Designing a minibinder for a LysR family regulator

The target is a DNA-binding transcriptional LysR family regulator from Pseudomonadota.

Target sequence: MKAPVHLNALRAFEASARHGSSSGAAEELNVTAAAVGQLVRTLEEWLGAPLFHRAATGRTRLVATETALRALPDIRAGLDRLGLGLETLKVGGVRATFQ

Starting binder sequence: SSEELRMIKRILQRWIEAGKEFMKLAEELAARGDNDWEDDDDEEEAAAAANEKDVEKMLKEIRRMVQDDQKELEELLDQIIKEEEEEEKKKKKK

The predicted pose of the binder on its target:
């Protein structure tokens, strides 16, 4: 069973891809663009592969790699399911979640 | 069921450990003086992040994000442990 990757980094990656910019993700996550970039960079280092291309010019456009694009729907769905599960555990108690 | 609680407990423990490893890696990358972090053309802002003060500010934000996540996970883990103990007590009494 593979260890889960860090949720903050996954959130930063998903938001950056969706907004097309670190600045857009930063506003959504209530942090600076520099923090978003470092989270993504740390995730890339942890994975051993890039998630965004550097070919795009301009300050506001991040272009996800082909591998990242293929993974994004599953990552987004996973983050949504984890978020719902964790919220349910916090609100309704652990047992209610497993019904 | 007690089995499901143990499984969730193990998963939460692994998420907590993963967060610690992630933070350590982020700090190691920043300590290398990594001004090649910028992935787009926010070149002046990324260059400013290469400053020691700006790097420290950036790491503080990431540390806060990781710590907030860790705190939530640890609170949930504590709740799971508490419920696991109550399940064990019910089984002992019955």
């Amino acid at each position: 069973m593979k260890a889960p990757v860090h949720l903050n980094a996954l959130r930063a990656f998903e938001a950056s891809a969706r907004h097309g910019s670190s600045s857009g993700a930063a506003e959504e996550l209530n942090v600076t663009a520099a923090a978003v970039g470092q989270l993504v960079r740390t995730l890339e280092e942890w994975l051993g592969a890039p998630l965004f291309h550097r070919a795009a010019t301009g300050r506001t456009r991040l272009v996800a790699t082909e591998t990242a694009l293929r993974a994004l729907p599953d990552i987004r769905a996973g983050l949504d399911r984890l978020g719902l599960g964790l919220e349910t555990l916090k609100v309704g108690g652990v047992r209610a979640t497993f019904q | 069921s007690s089995e499901e609680l143990r499984m969730i407990k193990r998963i939460l423990q692994r998420w907590i450990e993963a967060g610690k490893e992630f933070m350590k890696l982020a700090e190691e990358l920043a300590a290398r003086g990594d001004n090649d972090w910028e992935d787009d053309d926010d070149e002046e802002e990324a260059a400013a992040a290469a400053n020691e003060k700006d790097v420290e500010k950036m790491l503080k934000e990431i540390r806060r994000m990781v710590q907030d996540d860790q705190k939530e996970l640890e609170e949930l883990l504590d709740q799971i442990i508490k419920e696991e103990e109550e399940e064990e007590k019910k089984k002992k009494k019955k």

All structures and outcomes here are model predictions, and none has been measured in an experiment.

Problem: The starting binder is the first template, meaning the best design so far. What happens on changing its alanine 18 to lysine, aspartate 39 to methionine and glutamate 87 to alanine?

Solution: Predicted affinity is lower. In the template, Ala18 grazes target Pro4, loop residue Asp39 rests on target Leu62, and Glu87 has no steady partner. The variant cannot be placed reliably, leaving the cause open.

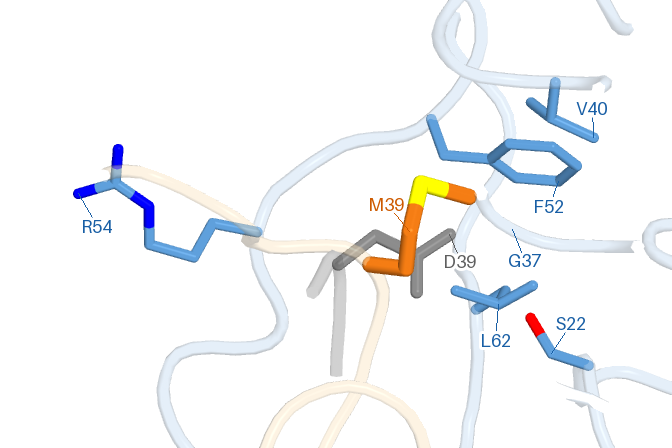
Aspartate 39 to methionine, with the old side chain gray, the new one orange, and target residues including Arg54 and Leu62 blue. Dashes in these pictures mark polar contacts in a single prediction; the text goes by what most predictions agree on, which may be fewer bonds.

Problem: How does the binder fare with aspartate 41 to phenylalanine in a loop and methionine 65 to glutamate in helix 3?

Solution: It is inferior by the score. Binder Met65 lies against target Asn8, Val31 and Leu39, while Asp41 only brushes target Arg59. The new pose is uncertain, but a charge beside valine and leucine is plausibly costly.

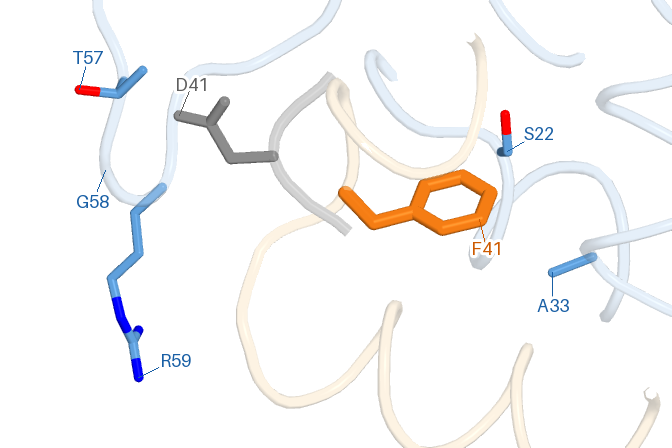
Aspartate 41 to phenylalanine, with target Thr57, Gly58 and Arg59.

Problem: What follows from leucine 29 to glutamine, aspartate 41 to glutamate and glutamate 43 to alanine in the template?

Solution: Predicted affinity is about the same, so the template stays. On helix 1, Gln29 keeps leucine's packing against target Thr42 and Glu45 and adds hydrogen bonds to both and to Gln38. Binder Ala26 loses its backbone bond to that same Gln38, perhaps offsetting the gain. The other replacements hardly reach the target.

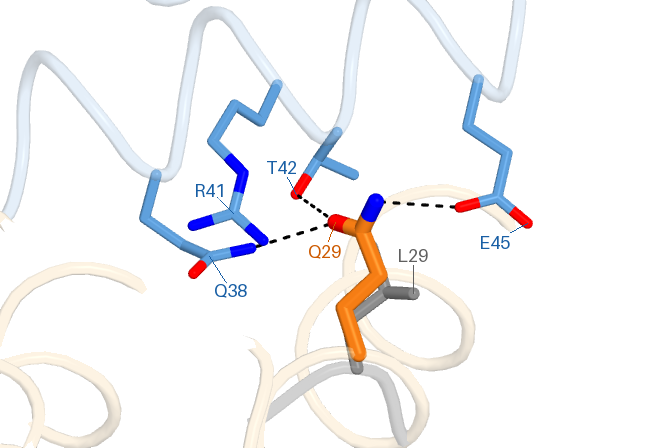
Leucine 29 to glutamine, with target Gln38, Thr42 and Glu45.

Problem: Suppose the binder takes tryptophan 15 to leucine, phenylalanine 22 to glutamate and glutamine 70 to tyrosine. How does it compare?

Solution: The two are roughly level by the score, and the template stands. Of tryptophan's target partners Pro4, Leu7 and Leu82, Leu15 keeps only Leu82, while binder Tyr70 picks up Leu7. Binder Glu22 trades packing on target Ala9, Leu39 and Thr42 for hydrogen bonds to the backbone of Leu7, Asn8 and Ala9. Gains and losses may cancel.

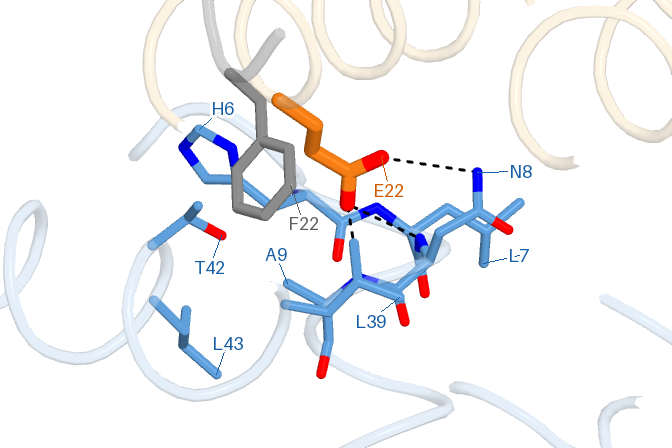
Phenylalanine 22 to glutamate, with target His6, Leu7, Asn8 and Ala9.

Problem: What is the effect of glutamate 38 to aspartate in a binder loop and glutamate 61 to tyrosine in helix 3?

Solution: The pair lowers predicted affinity. Binder Glu38 only skims target Arg54, but Glu61 hydrogen-bonds to target Thr32 and lies against Ala35. A bulky ring may disrupt that fit, though there is no dependable pose to check.

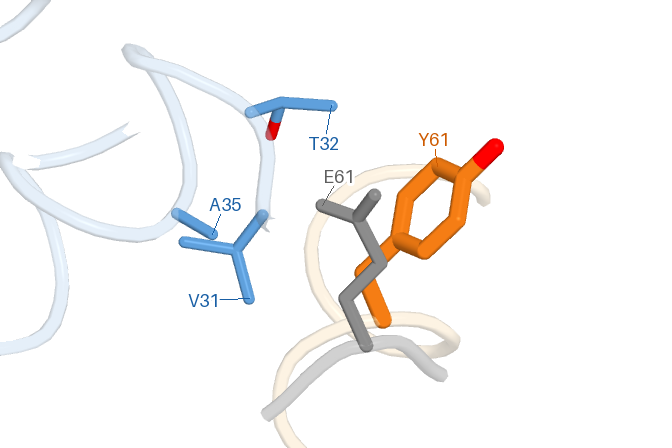
Glutamate 61 to tyrosine, with target Val31, Thr32 and Ala35.

Problem: Where do arginine 32 to lysine, isoleucine 62 to phenylalanine and isoleucine 80 to phenylalanine leave the binder?

Solution: The variant is inferior by the score, and its placement is unclear. In the template, Arg32 grazes target Glu45, Ile80 has no steady contact, and Ile62 nestles among target Ala35, Gln38 and Leu39. Phenylalanine may be too large for that last site.

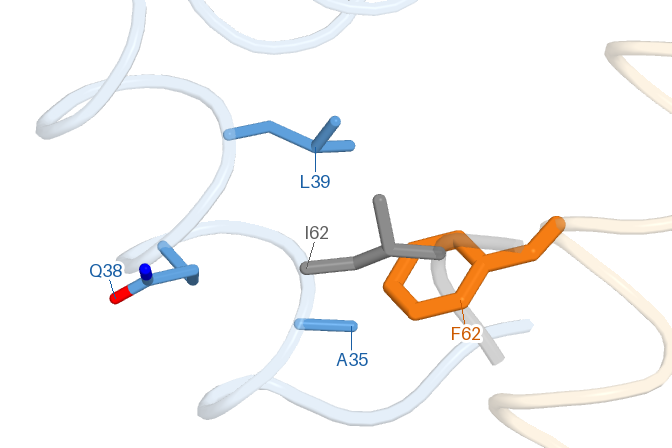
Isoleucine 62 to phenylalanine, overlaid on the template's pose, with target Ala35, Gln38 and Leu39.

Problem: What comes of phenylalanine 22 to glutamate in binder helix 1, with tryptophan 37 to glutamate and aspartate 41 to glutamate in the following loop?

Solution: Predicted affinity is far higher, and this design becomes the template. The pose shifts. Where phenylalanine offered only packing, Glu22 hydrogen-bonds to target Asn8 and the backbone of Asn8 and Ala9. These lie at the start of a helix, where free backbone NH groups generally welcome a carboxylate. Binder Glu37 gives up tryptophan's contacts with target Gly37 and Arg41, and binder Glu41 has no steady partner. Since Glu22 brought no net gain in different company, the credit belongs to the combination.

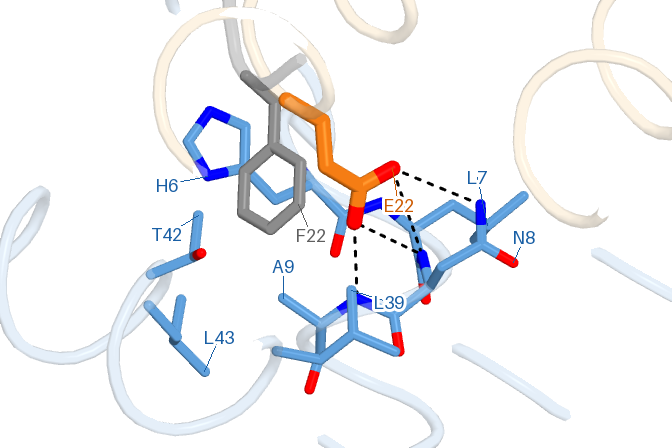
Phenylalanine 22 to glutamate, with target His6, Asn8, Ala9 and Leu39.

Problem: How does this template respond to tryptophan 15 to leucine and alanine 18 to glycine, both in helix 1?

Solution: The result is far superior by the score, and both replacements are carried forward. Trp15 lay on target Leu82 and Leu86, whereas Leu15 meets Val5, Leu7 and Leu82. Binder Ala18 pressed on target Val5, which Gly18 merely brushes. Binder Arg14 now hydrogen-bonds to the backbone of target Ala3, and binder Leu5 reaches target Phe98. Together, the smaller residues may let the target's N-terminal segment settle closer.

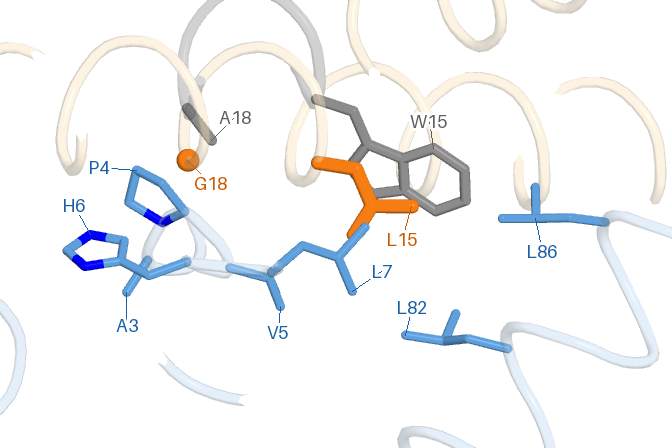
Tryptophan 15 to leucine and alanine 18 to glycine, with target Val5, Leu7 and Leu82.

Problem: In binder helix 3, what do glutamate 72 to arginine, leucine 76 to lysine and glutamate 83 to glutamine do?

Solution: They leave predicted affinity far lower, with no trustworthy pose. The template's Glu72 forms a salt bridge with target Lys90, its Leu76 covers target Leu89, and its Glu83 meets target Val94 and Arg95. Making this face more positive probably repels the target's basic side chains.

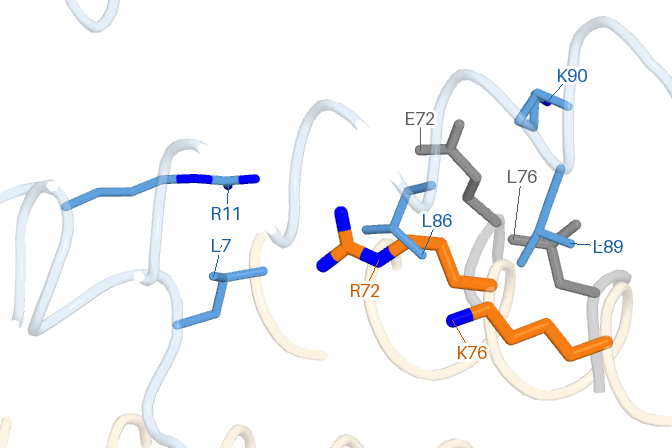
Leucine 76 to lysine and glutamate 72 to arginine, overlaid on the template's pose, with target Leu89 and Lys90.

Problem: What about aspartate 42 to glutamate in a binder loop and lysine 57 to arginine in helix 3?

Solution: Predicted affinity hardly moves, and neither is kept. Both preserve charge at peripheral positions: residue 42 has no steady contact before or after, and residue 57 loses only a glancing one with target Thr32.

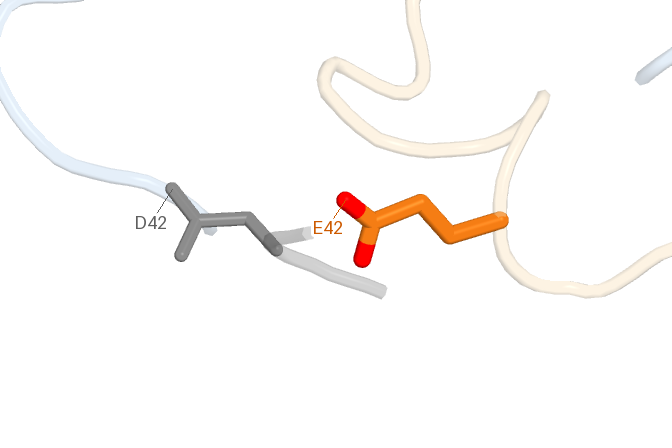
Aspartate 42 to glutamate, with the old binder overlaid on the new pose.

Problem: How do lysine 57 to tyrosine and aspartate 69 to leucine, both in binder helix 3, turn out?

Solution: By the score, the variant is far inferior. Binder Lys57 is peripheral, but Asp69 hydrogen-bonds to target Asn8 and forms a salt bridge with Arg11. Leucine can do neither, making it the likelier cause, although the new pose is unresolved.

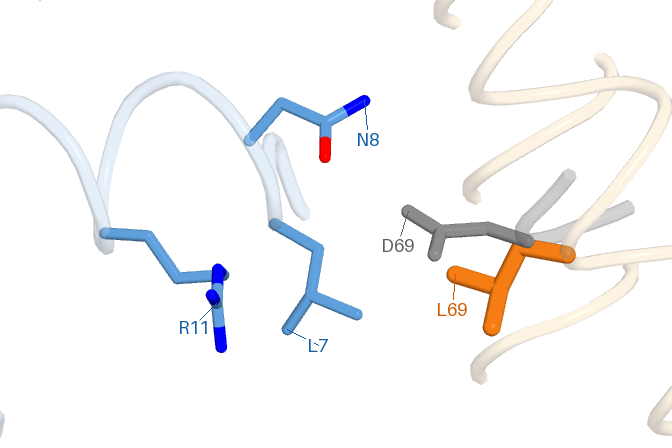
Aspartate 69 to leucine, with target Leu7, Asn8 and Arg11.

Problem: Where binder helix 2 ends, what results from alanine 47 to valine and alanine 48 to valine?

Solution: The design is comparable by the score, so the alanines remain. Both only skim the target. Val47 rests on target Ala33 and makes a backbone hydrogen bond to Arg41, while Val48 stays marginal. The added contacts bring no evident benefit.

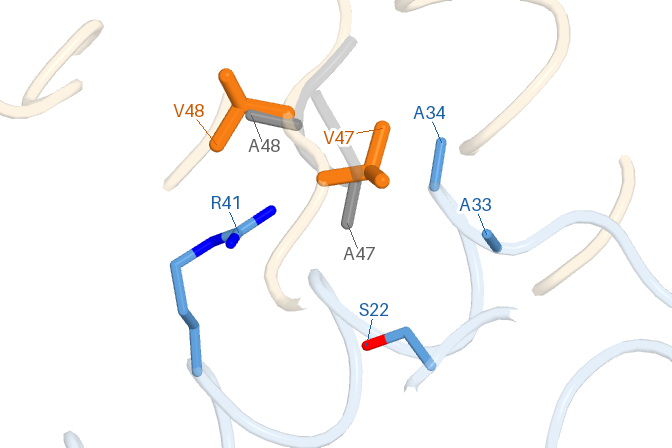
Alanine 47 to valine and alanine 48 to valine, with target Ala33, Ala34 and Arg41.

Problem: What does a trial of leucine 25 to methionine in binder helix 1 and glutamate 44 to tyrosine in helix 2 show?

Solution: Predicted affinity is similar, and the template is retained. Met25 keeps leucine's contacts with target Thr42 and Trp46 and adds Glu45, suggesting that a flexible hydrophobic chain serves equally well. Binder Tyr44 loses glutamate's faint contact with target Thr60.

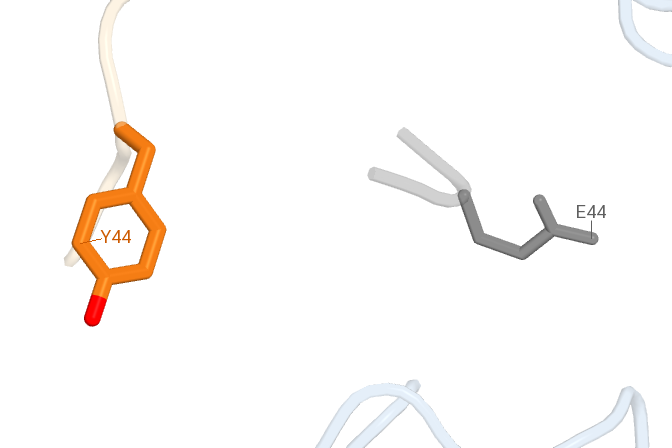
Glutamate 44 to tyrosine, with the old binder overlaid on the new pose.

Problem: Along binder helix 1, what happens with glutamate 21 to lysine, leucine 25 to phenylalanine and leucine 29 to alanine?

Solution: Predicted affinity is much lower, and no reliable pose emerges. Binder Glu21 hydrogen-bonds to target His6, while the two leucines cover target Arg41, Thr42, Glu45 and Trp46. Reversed charge, added bulk and lost packing could each contribute.

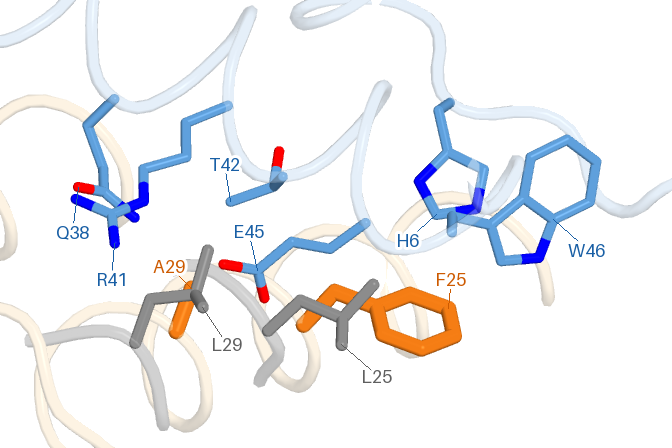
Leucine 25 to phenylalanine and leucine 29 to alanine, with target Arg41, Thr42, Glu45 and Trp46.

Problem: How does the template take arginine 14 to isoleucine, leucine 29 to glutamine and isoleucine 80 to valine?

Solution: This version is inferior by the score. Ile14 touches target Pro4 and Val5 but lacks Arg14's hydrogen bonds to the backbone of target Ala3 and Val5, and binder Leu15 loses target Leu82. Binder Gln29 again adds hydrogen bonds, and Val80 still meets target Val94. Because Gln29 was tolerated earlier, position 14 is the likelier cause.

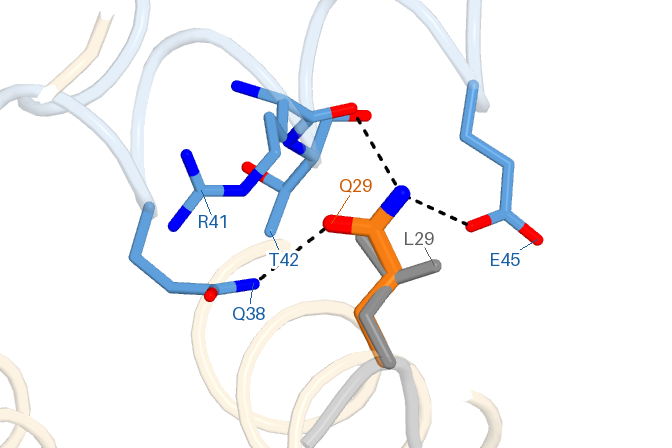
Leucine 29 to glutamine, with target Gln38, Arg41, Thr42 and Glu45.

Problem: What if the binder carries glutamate 21 to glutamine, alanine 47 to phenylalanine and isoleucine 62 to arginine?

Solution: Its predicted affinity is far lower, and its position is in doubt. Arginine puts a long, charged chain where Ile62 fits against target Ala35, Gln38 and Leu39, a plausible mismatch. Removing the charge beside target His6 or adding a ring near target Ala33 may also matter.

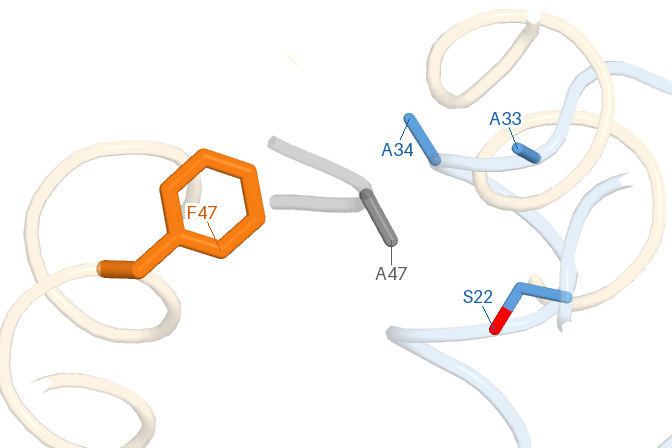
Alanine 47 to phenylalanine, overlaid on the template's pose, with target Ser22, Ala33 and Ala34.

Problem: What is the outcome of glutamate 21 to aspartate and glutamate 83 to tyrosine in the binder?

Solution: It is a near tie by the score, and neither is adopted. Asp21 preserves the hydrogen bond to target His6. Tyr83 keeps target Val94 and Arg95 and extends to Phe98 and Gln99, but binder Glu4 and Glu72 lose packing, possibly balancing the gain.

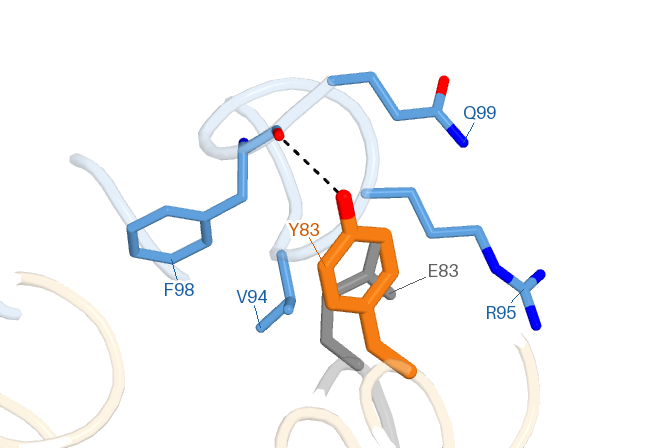
Glutamate 83 to tyrosine, with target Val94, Arg95, Phe98 and Gln99.

Problem: How do glutamate 4 to lysine and leucine 29 to alanine, in helix 1, affect the binder?

Solution: They make it far inferior by the score, with no dependable placement. Binder Glu4 rests on target Phe98, and Leu29 spans target Arg41, Thr42 and Glu45. Both trials containing Ala29 fall sharply, suggesting that a methyl group is too short here, though neither tests it alone.

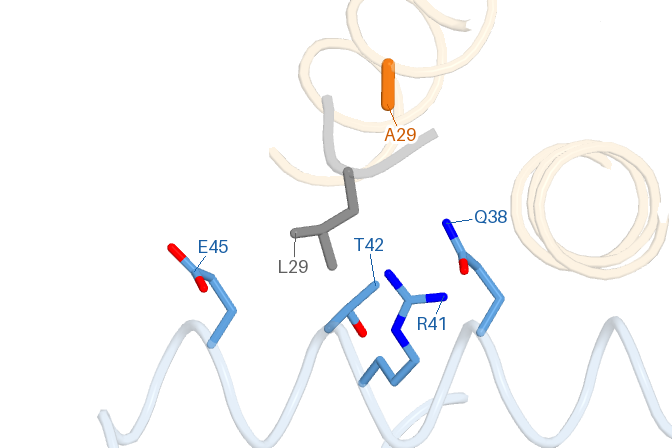
Leucine 29 to alanine, overlaid on the template's pose, with target Arg41, Thr42 and Glu45.

The best design overall carries tryptophan 15 to leucine, alanine 18 to glycine, phenylalanine 22 to glutamate, tryptophan 37 to glutamate and aspartate 41 to glutamate. Its predicted affinity is far higher than the starting binder's, and its interface is modelled with confidence.

Final binder sequence: SSEELRMIKRILQRLIEGGKEEMKLAEELAARGDNDEEDDEDEEEAAAAANEKDVEKMLKEIRRMVQDDQKELEELLDQIIKEEEEEEKKKKKK

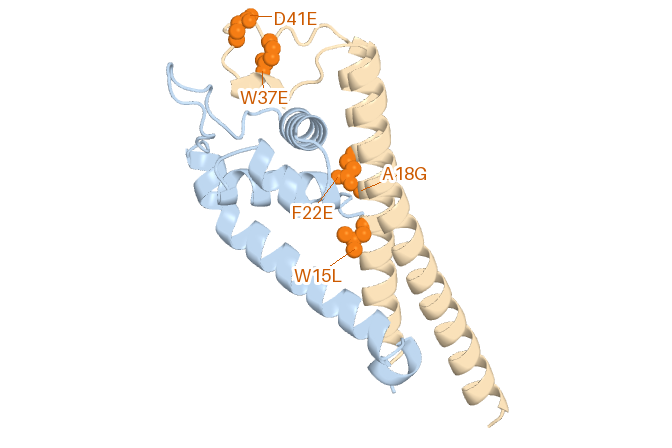
The final complex, with the target pale blue, the binder pale orange and side chains that differ from the start as orange spheres.

The predictions favor an interface carried by binder helices 1 and 3. On helix 1, they favor Glu22 bonding to target Asn8 and Ala9, the compact pair Leu15 and Gly18 near target Val5, Arg14 along the target's N-terminal backbone, and either acid at position 21 beside target His6. Medium-sized side chains suit the patch around target Thr42: leucine or methionine at binder position 25, and leucine or possibly glutamine at 29.

On helix 3, they favor hydrophobic Met58, Ile62 and Met65 around target Ala35 and Leu39, and Leu76 on target Leu89. Acids complete this face, with binder Glu61, Asp69 and Glu72 meeting target Thr32, Arg11 and Lys90, respectively. Contacts from binder loop positions 37 and 41 appear dispensable.

Since every trial combines replacements, the cautions are inferences. The predictions favor avoiding alanine at binder position 29, aromatic rings at 61 or 62, charges at 62 or 65, a hydrophobic residue at 69, and positive charges at 72 and 76.